# Editing an antibody Fv against a Bordetella DUF1488 family protein

The target was a DUF1488 family protein from Bordetella: MFDETARFSPNPKGVAFAFDDRGGDPCVGWVSVDALAELMGKDLSQSEALAAYEKHFCRIHAIVERKISVSQGSRVFVEDLFGA

The starting Fv, numbered sequentially along its heavy (H:) and light (L:) chains, was: VH: EVQLQESGPSLVKPSQTLSLTCSVTGDSITSGQWSWIRKFPGNKLEYMGYIDSGGSTFYHPSLKSRISITRDTSKNQYYLQLNSVTTEDTATYYCARISKNYWGQGTSVTVSS VL: DIVLTQSPATLSVTPGDSVSLSCRASQSVSKRLHWYQQKSHESPRLLIKYASESLSGIPSRFSGSGSGTDFTLSINSVETEDFGMYFCQQIHGIPLTFGGGTKLEIK

Backbone model:
Amino acid sequence: MFDETARFSPNPKGVAFAFDDRGGDPCVGWVSVDALAELMGKDLSQSEALAAYEKHFCRIHAIVERKISVSQGSRVFVEDLFGA
Amino acid sequence: EVQLQESGPSLVKPSQTLSLTCSVTGDSITSGQWSWIRKFPGNKLEYMGYIDSGGSTFYHPSLKSRISITRDTSKNQYYLQLNSVTTEDTATYYCARISKNYWGQGTSVTVSS
Amino acid sequence: DIVLTQSPATLSVTPGDSVSLSCRASQSVSKRLHWYQQKSHESPRLLIKYASESLSGIPSRFSGSGSGTDFTLSINSVETEDFGMYFCQQIHGIPLTFGGGTKLEIK
């Protein structure tokens, strides 16, 4: 899914994106390049990381929603791909 | 009642580190997202960053090399550190839980020799 | 960076007037646009979230409209306690940015 808010974010390397929490807090999600590489099964360039984020948009946003519901923040790491 | 209170020095010398504390009572700092905002002379606001419920941070990109937002959940406090300050960092600094409209009263910080 | 241009810079009104404050974004921010008020010697407060949704406790005379690049804060029948600065903020793009503000003052 195309997401015009998505940006490559260095240090640490990942993709940052906007999401809405309905409460009005500024909401910036982030998924590590390592997590995206795990989803794709290969190392990724910057442009490939953006494409991987768009390919896995629904899964990444579902992880963010779950993590927020249990007060674990909005950053997605490799470990979160394997959690409940 | 939820209360937020900023504390720290009102005067900092250039090149030093500005360190501020936000003390929170009436709500847990792990309950949501807690922000630092500053207002420069001339009524210009800047969103500096936040610490989220899980302890992860977001920073304004122009500050990313010199800002740190941390917390101590046992004290229910969160902190701002801004390294290598210049006179351009002179501002009133606010801590806030924006979605609930909880704001500190603001603390005026002057960076001067 | 997404630039938010607020106009007018200053608005002088008599209590009872109805007014509109403009915020224009340099690119689309969808509805991810908030309005804040800051009165003299007070902290900011969030009035309107997501372009048009009022926060709890905000007087009904404040309303917001718009989407994309053009946004309006409306105040129906300004009261003397409404003076101060009004800022728009976008939370769509990084960095998160505020407009330069509109000063609402009594004529």

All structures and binding outcomes here were computed, not measured.

## 1. H:Ser53 and L:Tyr50

The first candidate changed H:serine 53 to histidine and L:tyrosine 50 to histidine. The serine had rested against target Ser71, and the tyrosine against target Asp20, Arg22 and Gly24. It ranked far worse than the starting design, which remained the template, the best design so far. No reliable pose emerged, so neither edit could be singled out.

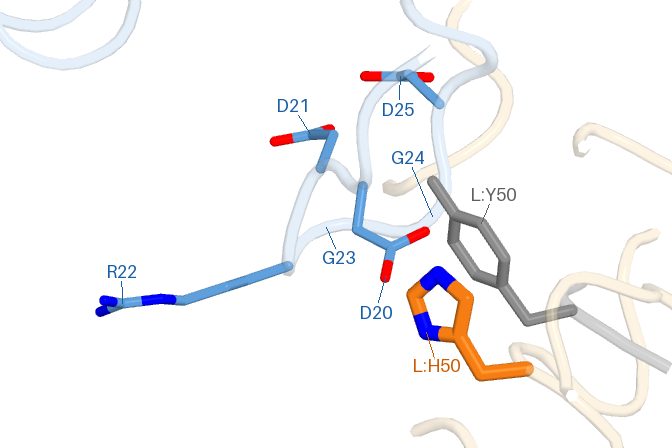
L:tyrosine 50 to histidine beside target Asp20 through Asp25, with the old side chain gray, the new one orange and target residues blue. Only one of the repeated predictions is pictured each time, with dashes for its possible hydrogen bonds; the text goes by what most predictions agree on, which may be fewer bonds.

## 2. L:Leu96

This candidate changed L:leucine 96 to tryptophan in CDR-L3, where leucine had touched target Pro26. It came out ahead in the prediction and became the template. The tryptophan covered target Pro26, Cys27 and Val28, and its broad ring probably suited this nonpolar stretch of strand. The pose also shifted, adding hydrogen bonds from L:Ser28 to target Glu4 and from L:Tyr50 to target Asp20, while some heavy-chain contacts were lost.

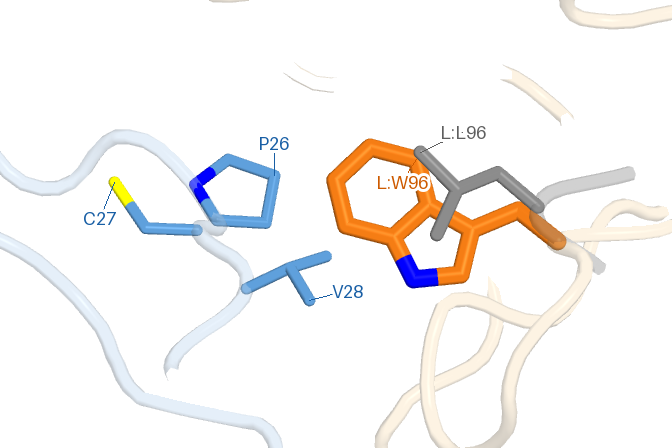
L:leucine 96 to tryptophan, with target Pro26, Cys27 and Val28.

## 3. L:Ile91

Another CDR-L3 contact with target Pro26 was edited next: L:isoleucine 91 to tryptophan. The predicted effect was negative. The ring kept that contact and reached target Ala18, Phe19 and Asp20, but L:Ser28 and L:His92 lost their hydrogen bonds to target Glu4. The extra bulk may have disturbed the surrounding fit.

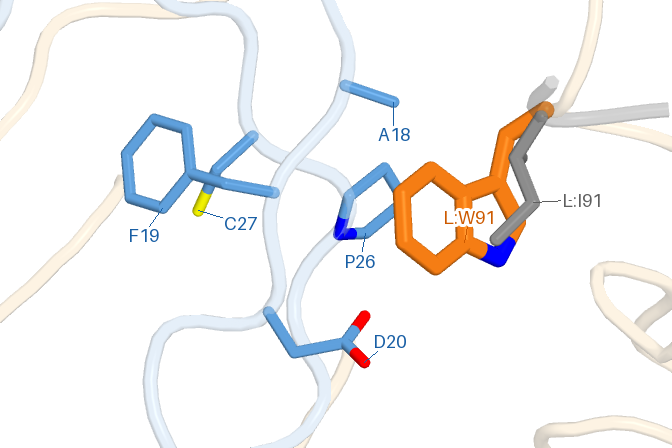
L:isoleucine 91 to tryptophan, with target Ala18, Phe19, Asp20 and Pro26.

## 4. L:His92, L:Ile94 and L:Trp96

The edits were L:histidine 92 to tyrosine, L:isoleucine 94 to leucine and L:tryptophan 96 to leucine. On the target, the histidine had contacted Glu4 and Thr5, the isoleucine Arg7 and Val28, and the tryptophan Pro26 through Val28. The candidate was predicted to bind much more weakly.

In a shifted pose, L:Leu94 reached target Ala16 and Phe17, but L:Tyr92 made only glancing contacts and L:Leu96 touched only target Pro26. Giving up the tryptophan probably contributed, though the edits were not separated.

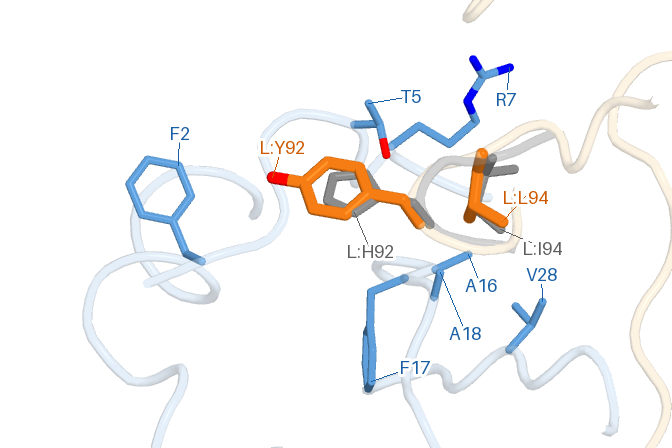
L:isoleucine 94 to leucine and L:histidine 92 to tyrosine near target Thr5, Arg7, Ala16 and Phe17, with the old binder overlaid on the new pose.

## 5. L:Ser28 and L:Ile94

This candidate changed L:serine 28 to arginine and L:isoleucine 94 to aspartate. The CDR-L1 serine had hydrogen-bonded to target Glu4, while the isoleucine had touched target Val28 and bonded through its backbone to target Arg7. The ranking was essentially unchanged, and the template was kept. The new arginine formed a salt bridge with target Glu4, whereas the aspartate only grazed the target, so a gain may have offset a loss.

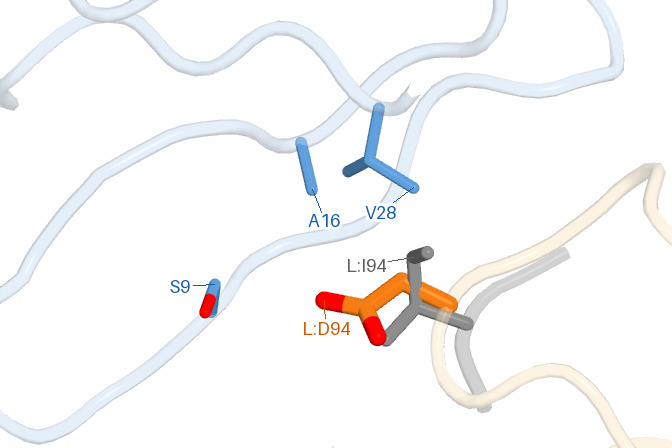
L:isoleucine 94 to aspartate, with target Ser9, Ala16 and Val28.

## 6. L:Arg32

The single edit was L:arginine 32 to tyrosine in CDR-L1. The arginine had lain against target Ala18 and formed a salt bridge with target Asp20. The change was predicted to weaken binding greatly, and the binder could not be placed with confidence. A neutral ring cannot replace a charge pair, which suggested that the salt bridge was an anchor.

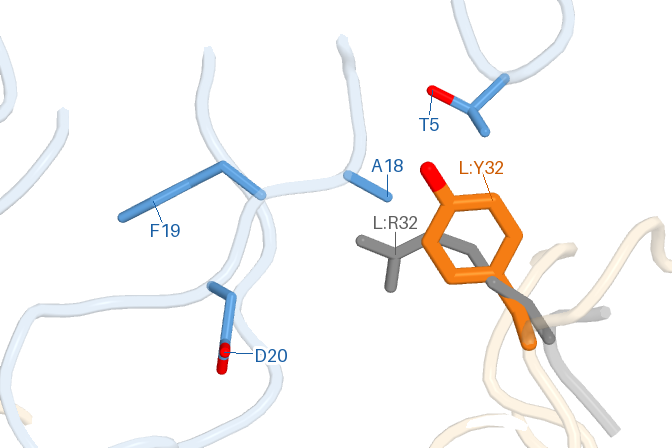
L:arginine 32 to tyrosine, with target Thr5, Ala18, Phe19 and Asp20.

## 7. H:Ser99, L:Arg32 and L:Ile94

Here L:arginine 32 to tyrosine came with H:serine 99 to arginine and L:isoleucine 94 to lysine. The old residues had engaged target Ala18 and Asp20, Asp25, and Arg7 and Val28, respectively. The candidate fell far behind in the prediction and gave no dependable pose. Losing L:Arg32 could have sufficed, so the other edits could not be judged.

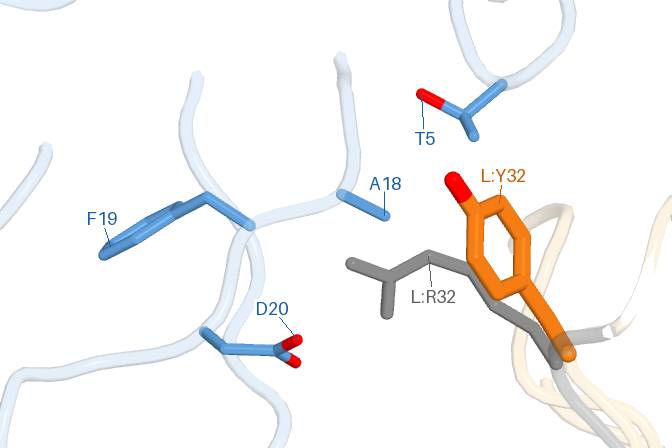
L:arginine 32 to tyrosine near target Ala18 and Asp20, with the candidate overlaid on the template's pose.

## 8. L:Ser28, L:Arg32 and L:Ile91

This candidate combined L:serine 28 to aspartate, L:arginine 32 to lysine and L:isoleucine 91 to tyrosine, at positions whose main target partners had been Glu4, Asp20 and Pro26, respectively. It ranked much worse.

The pose moved, and although L:Tyr91 still met target Pro26, L:Asp28 had no stable contact, perhaps repelled by target Glu4. L:Lys32 touched target Asp20 without a salt bridge, hinting that arginine's reach and shape mattered as well as its charge.

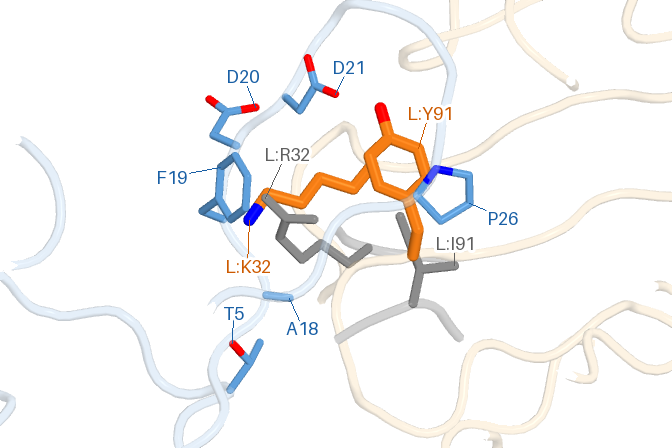
L:arginine 32 to lysine and L:isoleucine 91 to tyrosine, with target Ala18, Asp20 and Pro26.

## 9. L:Arg32, L:His92 and L:Trp96

The edits were L:arginine 32 to lysine, L:histidine 92 to tyrosine and L:tryptophan 96 to leucine. These positions had contacted target Ala18 and Asp20, Glu4 and Thr5, and Pro26 through Val28. The predicted effect was strongly negative. No trustworthy pose was available to explain it, though disturbing the salt bridge and the nonpolar packing together was a plausible cause.

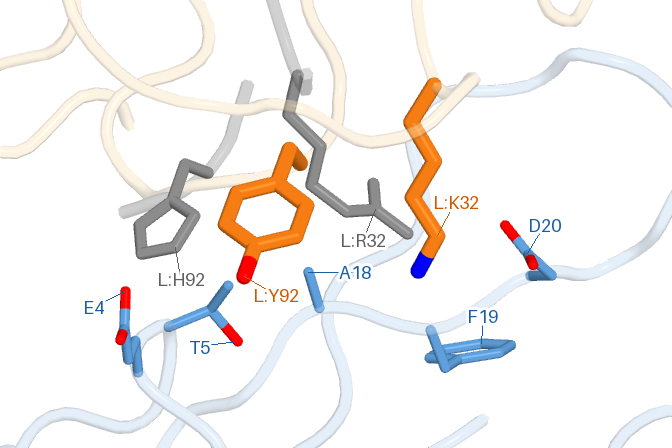
L:histidine 92 to tyrosine and L:arginine 32 to lysine, with target Glu4, Thr5, Ala18 and Asp20.

## 10. H:Gly54 and L:Ser28

Next came H:glycine 54 to threonine and L:serine 28 to glutamine. The CDR-H2 glycine had brushed target Ser71, and the serine had hydrogen-bonded to target Glu4. The candidate came out about level in the prediction and was not carried forward. Threonine settled against target Ser71 and a few contacts appeared elsewhere, but glutamine lost the hydrogen bond, so the changes may have cancelled.

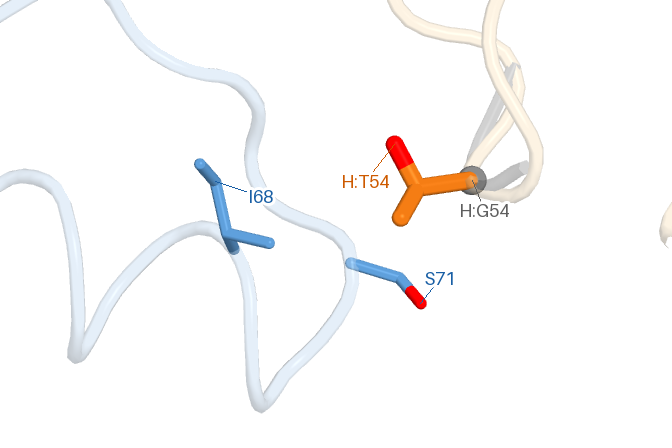
H:glycine 54 to threonine, with target Ile68 and Ser71.

## 11. H:Ser99

In CDR-H3, H:serine 99 to proline replaced a residue hydrogen-bonded to target Asp25. The candidate was predicted to bind more weakly. Proline still touched that aspartate, but it has neither a hydroxyl nor a backbone NH to offer a carboxylate, which probably explained the decline.

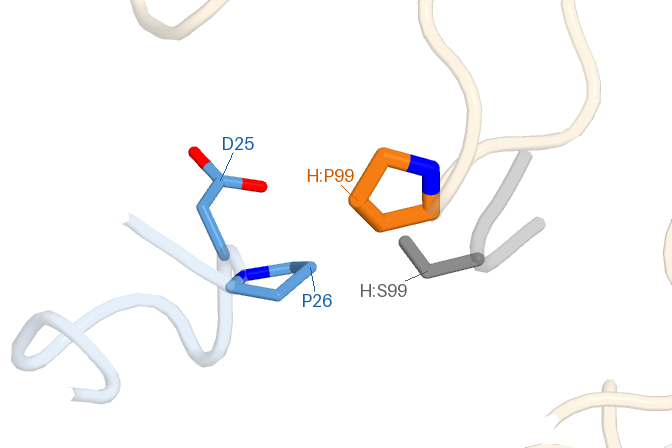
H:serine 99 to proline, with target Asp25 and Pro26.

## 12. L:Gly93

The edit L:glycine 93 to tryptophan altered a CDR-L3 residue that had only skimmed target Arg7. The candidate ranked far worse, and its pose was uncertain. The ring may have lacked room, or the loop may have needed glycine's backbone freedom.

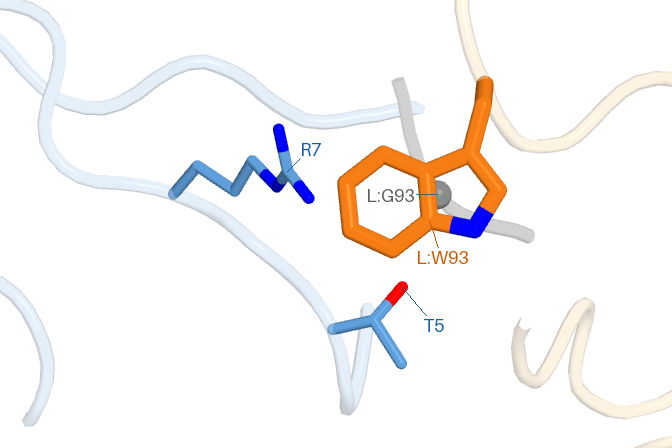
L:glycine 93 to tryptophan, with target Thr5 and Arg7.

## 13. L:Arg32 and L:His92

This candidate paired L:arginine 32 to methionine with L:histidine 92 to glutamine. The arginine had met target Ala18 and Asp20, and the histidine target Glu4 and Thr5. Predicted binding was much weaker, with no reliable pose. Methionine is long but uncharged, so the result again fitted a need for the salt bridge, though glutamine may have contributed.

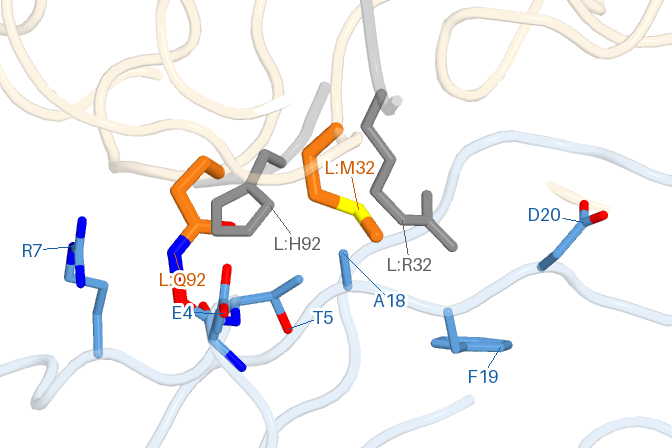
L:histidine 92 to glutamine and L:arginine 32 to methionine, with target Glu4, Thr5, Ala18 and Asp20.

## 14. H:Gln33 and H:Ser56

The edits were H:glutamine 33 to tyrosine in CDR-H1 and H:serine 56 to aspartate in CDR-H2. The glutamine had touched target Asp25 and hydrogen-bonded to the backbone of target Pro26, while the serine had bonded to that of target Gly73. The candidate was predicted to bind more tightly and became the template.

In a shifted pose, H:Tyr33 lay against target Asp25 and Cys27, and H:Asp56 against target Arg75, although light-chain hydrogen bonds to target Glu4 and Asp20 were lost. Aromatic packing, charge attraction or both may have helped.

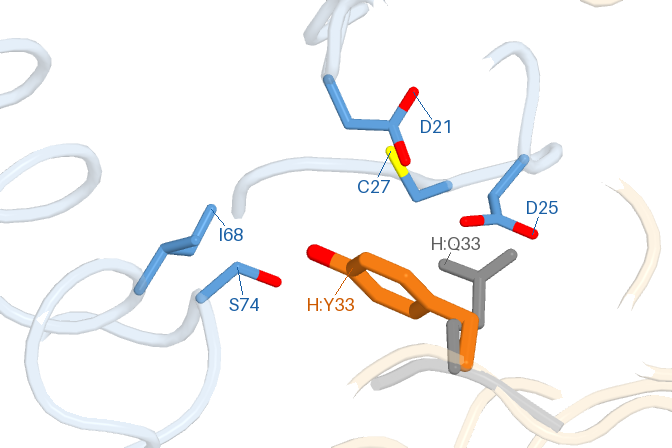
H:glutamine 33 to tyrosine near target Asp21, Asp25 and Cys27, with the old binder overlaid on the new pose.

## 15. H:Arg97, L:Ile94 and L:Pro95

This candidate changed H:arginine 97 to asparagine, L:isoleucine 94 to leucine and L:proline 95 to histidine. The CDR-H3 arginine had formed a salt bridge with target Asp25, the isoleucine had touched target Val28, and the proline had lacked a steady partner. It ranked better, and all three edits were kept.

Neither H:Asn97 nor L:His95 made lasting contact, but L:Leu94 nestled among target Arg7, Ala16, Phe17, Ala18 and Val28. The pose shifted, adding hydrogen bonds from H:Tyr33 to target Asp21 and from H:Asp52 to target Ser74. Leucine's wider packing may have helped, but it was never tested alone and had not rescued candidate 4.

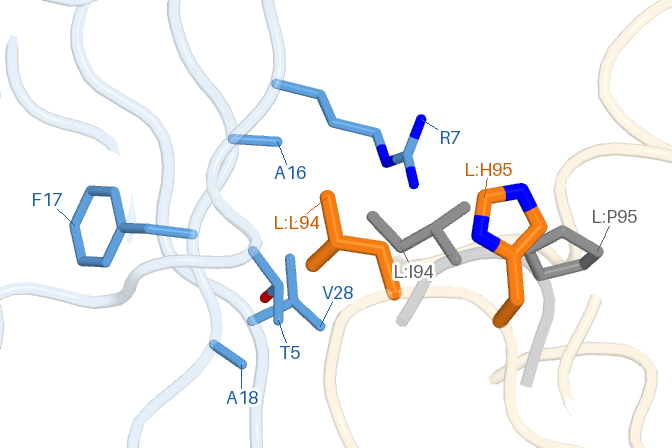
L:isoleucine 94 to leucine and L:proline 95 to histidine, with target Arg7, Ala16, Phe17, Ala18 and Val28.

## What the predictions favored

Candidate 15 was the best overall and ranked far better than the start. It carried H:Tyr33, H:Asp56, H:Asn97, L:Leu94, L:His95 and L:Trp96: VH: EVQLQESGPSLVKPSQTLSLTCSVTGDSITSGYWSWIRKFPGNKLEYMGYIDSGGDTFYHPSLKSRISITRDTSKNQYYLQLNSVTTEDTATYYCANISKNYWGQGTSVTVSS VL: DIVLTQSPATLSVTPGDSVSLSCRASQSVSKRLHWYQQKSHESPRLLIKYASESLSGIPSRFSGSGSGTDFTLSINSVETEDFGMYFCQQIHGLHWTFGGGTKLEIK

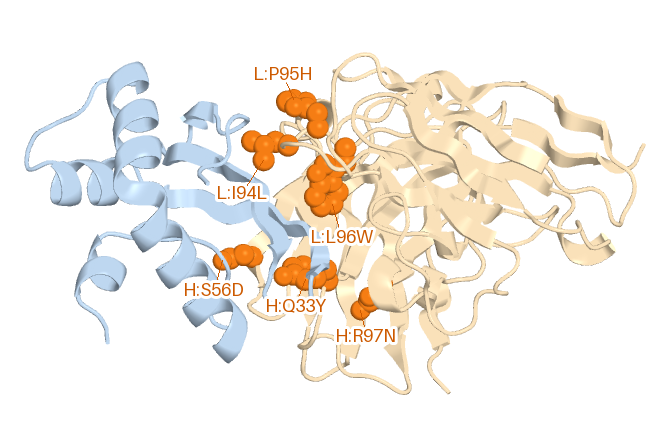
The final complex, with the target pale blue, the binder pale orange and side chains that differ from the start as orange spheres.

The predictions favored nonpolar cover for the target's strands: tryptophan at L:96 over Pro26 and Cys27, isoleucine at L:91 on Pro26, and leucine at L:94 around Ala16 through Ala18 and Val28. Of the retained edits, only the tryptophan's benefit was isolated. The unedited H:Tyr50 and H:Phe58 also covered target Cys27 and Val28.

Around this patch, they favored complementary polar groups: above all arginine at L:32 for target Asp20, supported by L:Tyr50. Tyrosine at H:33 for target Asp21 and aspartate at H:56, finally salt-bridged to target Arg75, were favored as a pair. Not every salt bridge was essential, since that of H:Arg97 was given up.

The predictions argued against replacing L:Arg32, placing tryptophan at L:91 or L:93, or putting proline at H:99. Replacing L:His92, or placing histidines at H:53 and L:50, also fared poorly, but these edits were tested only in combinations.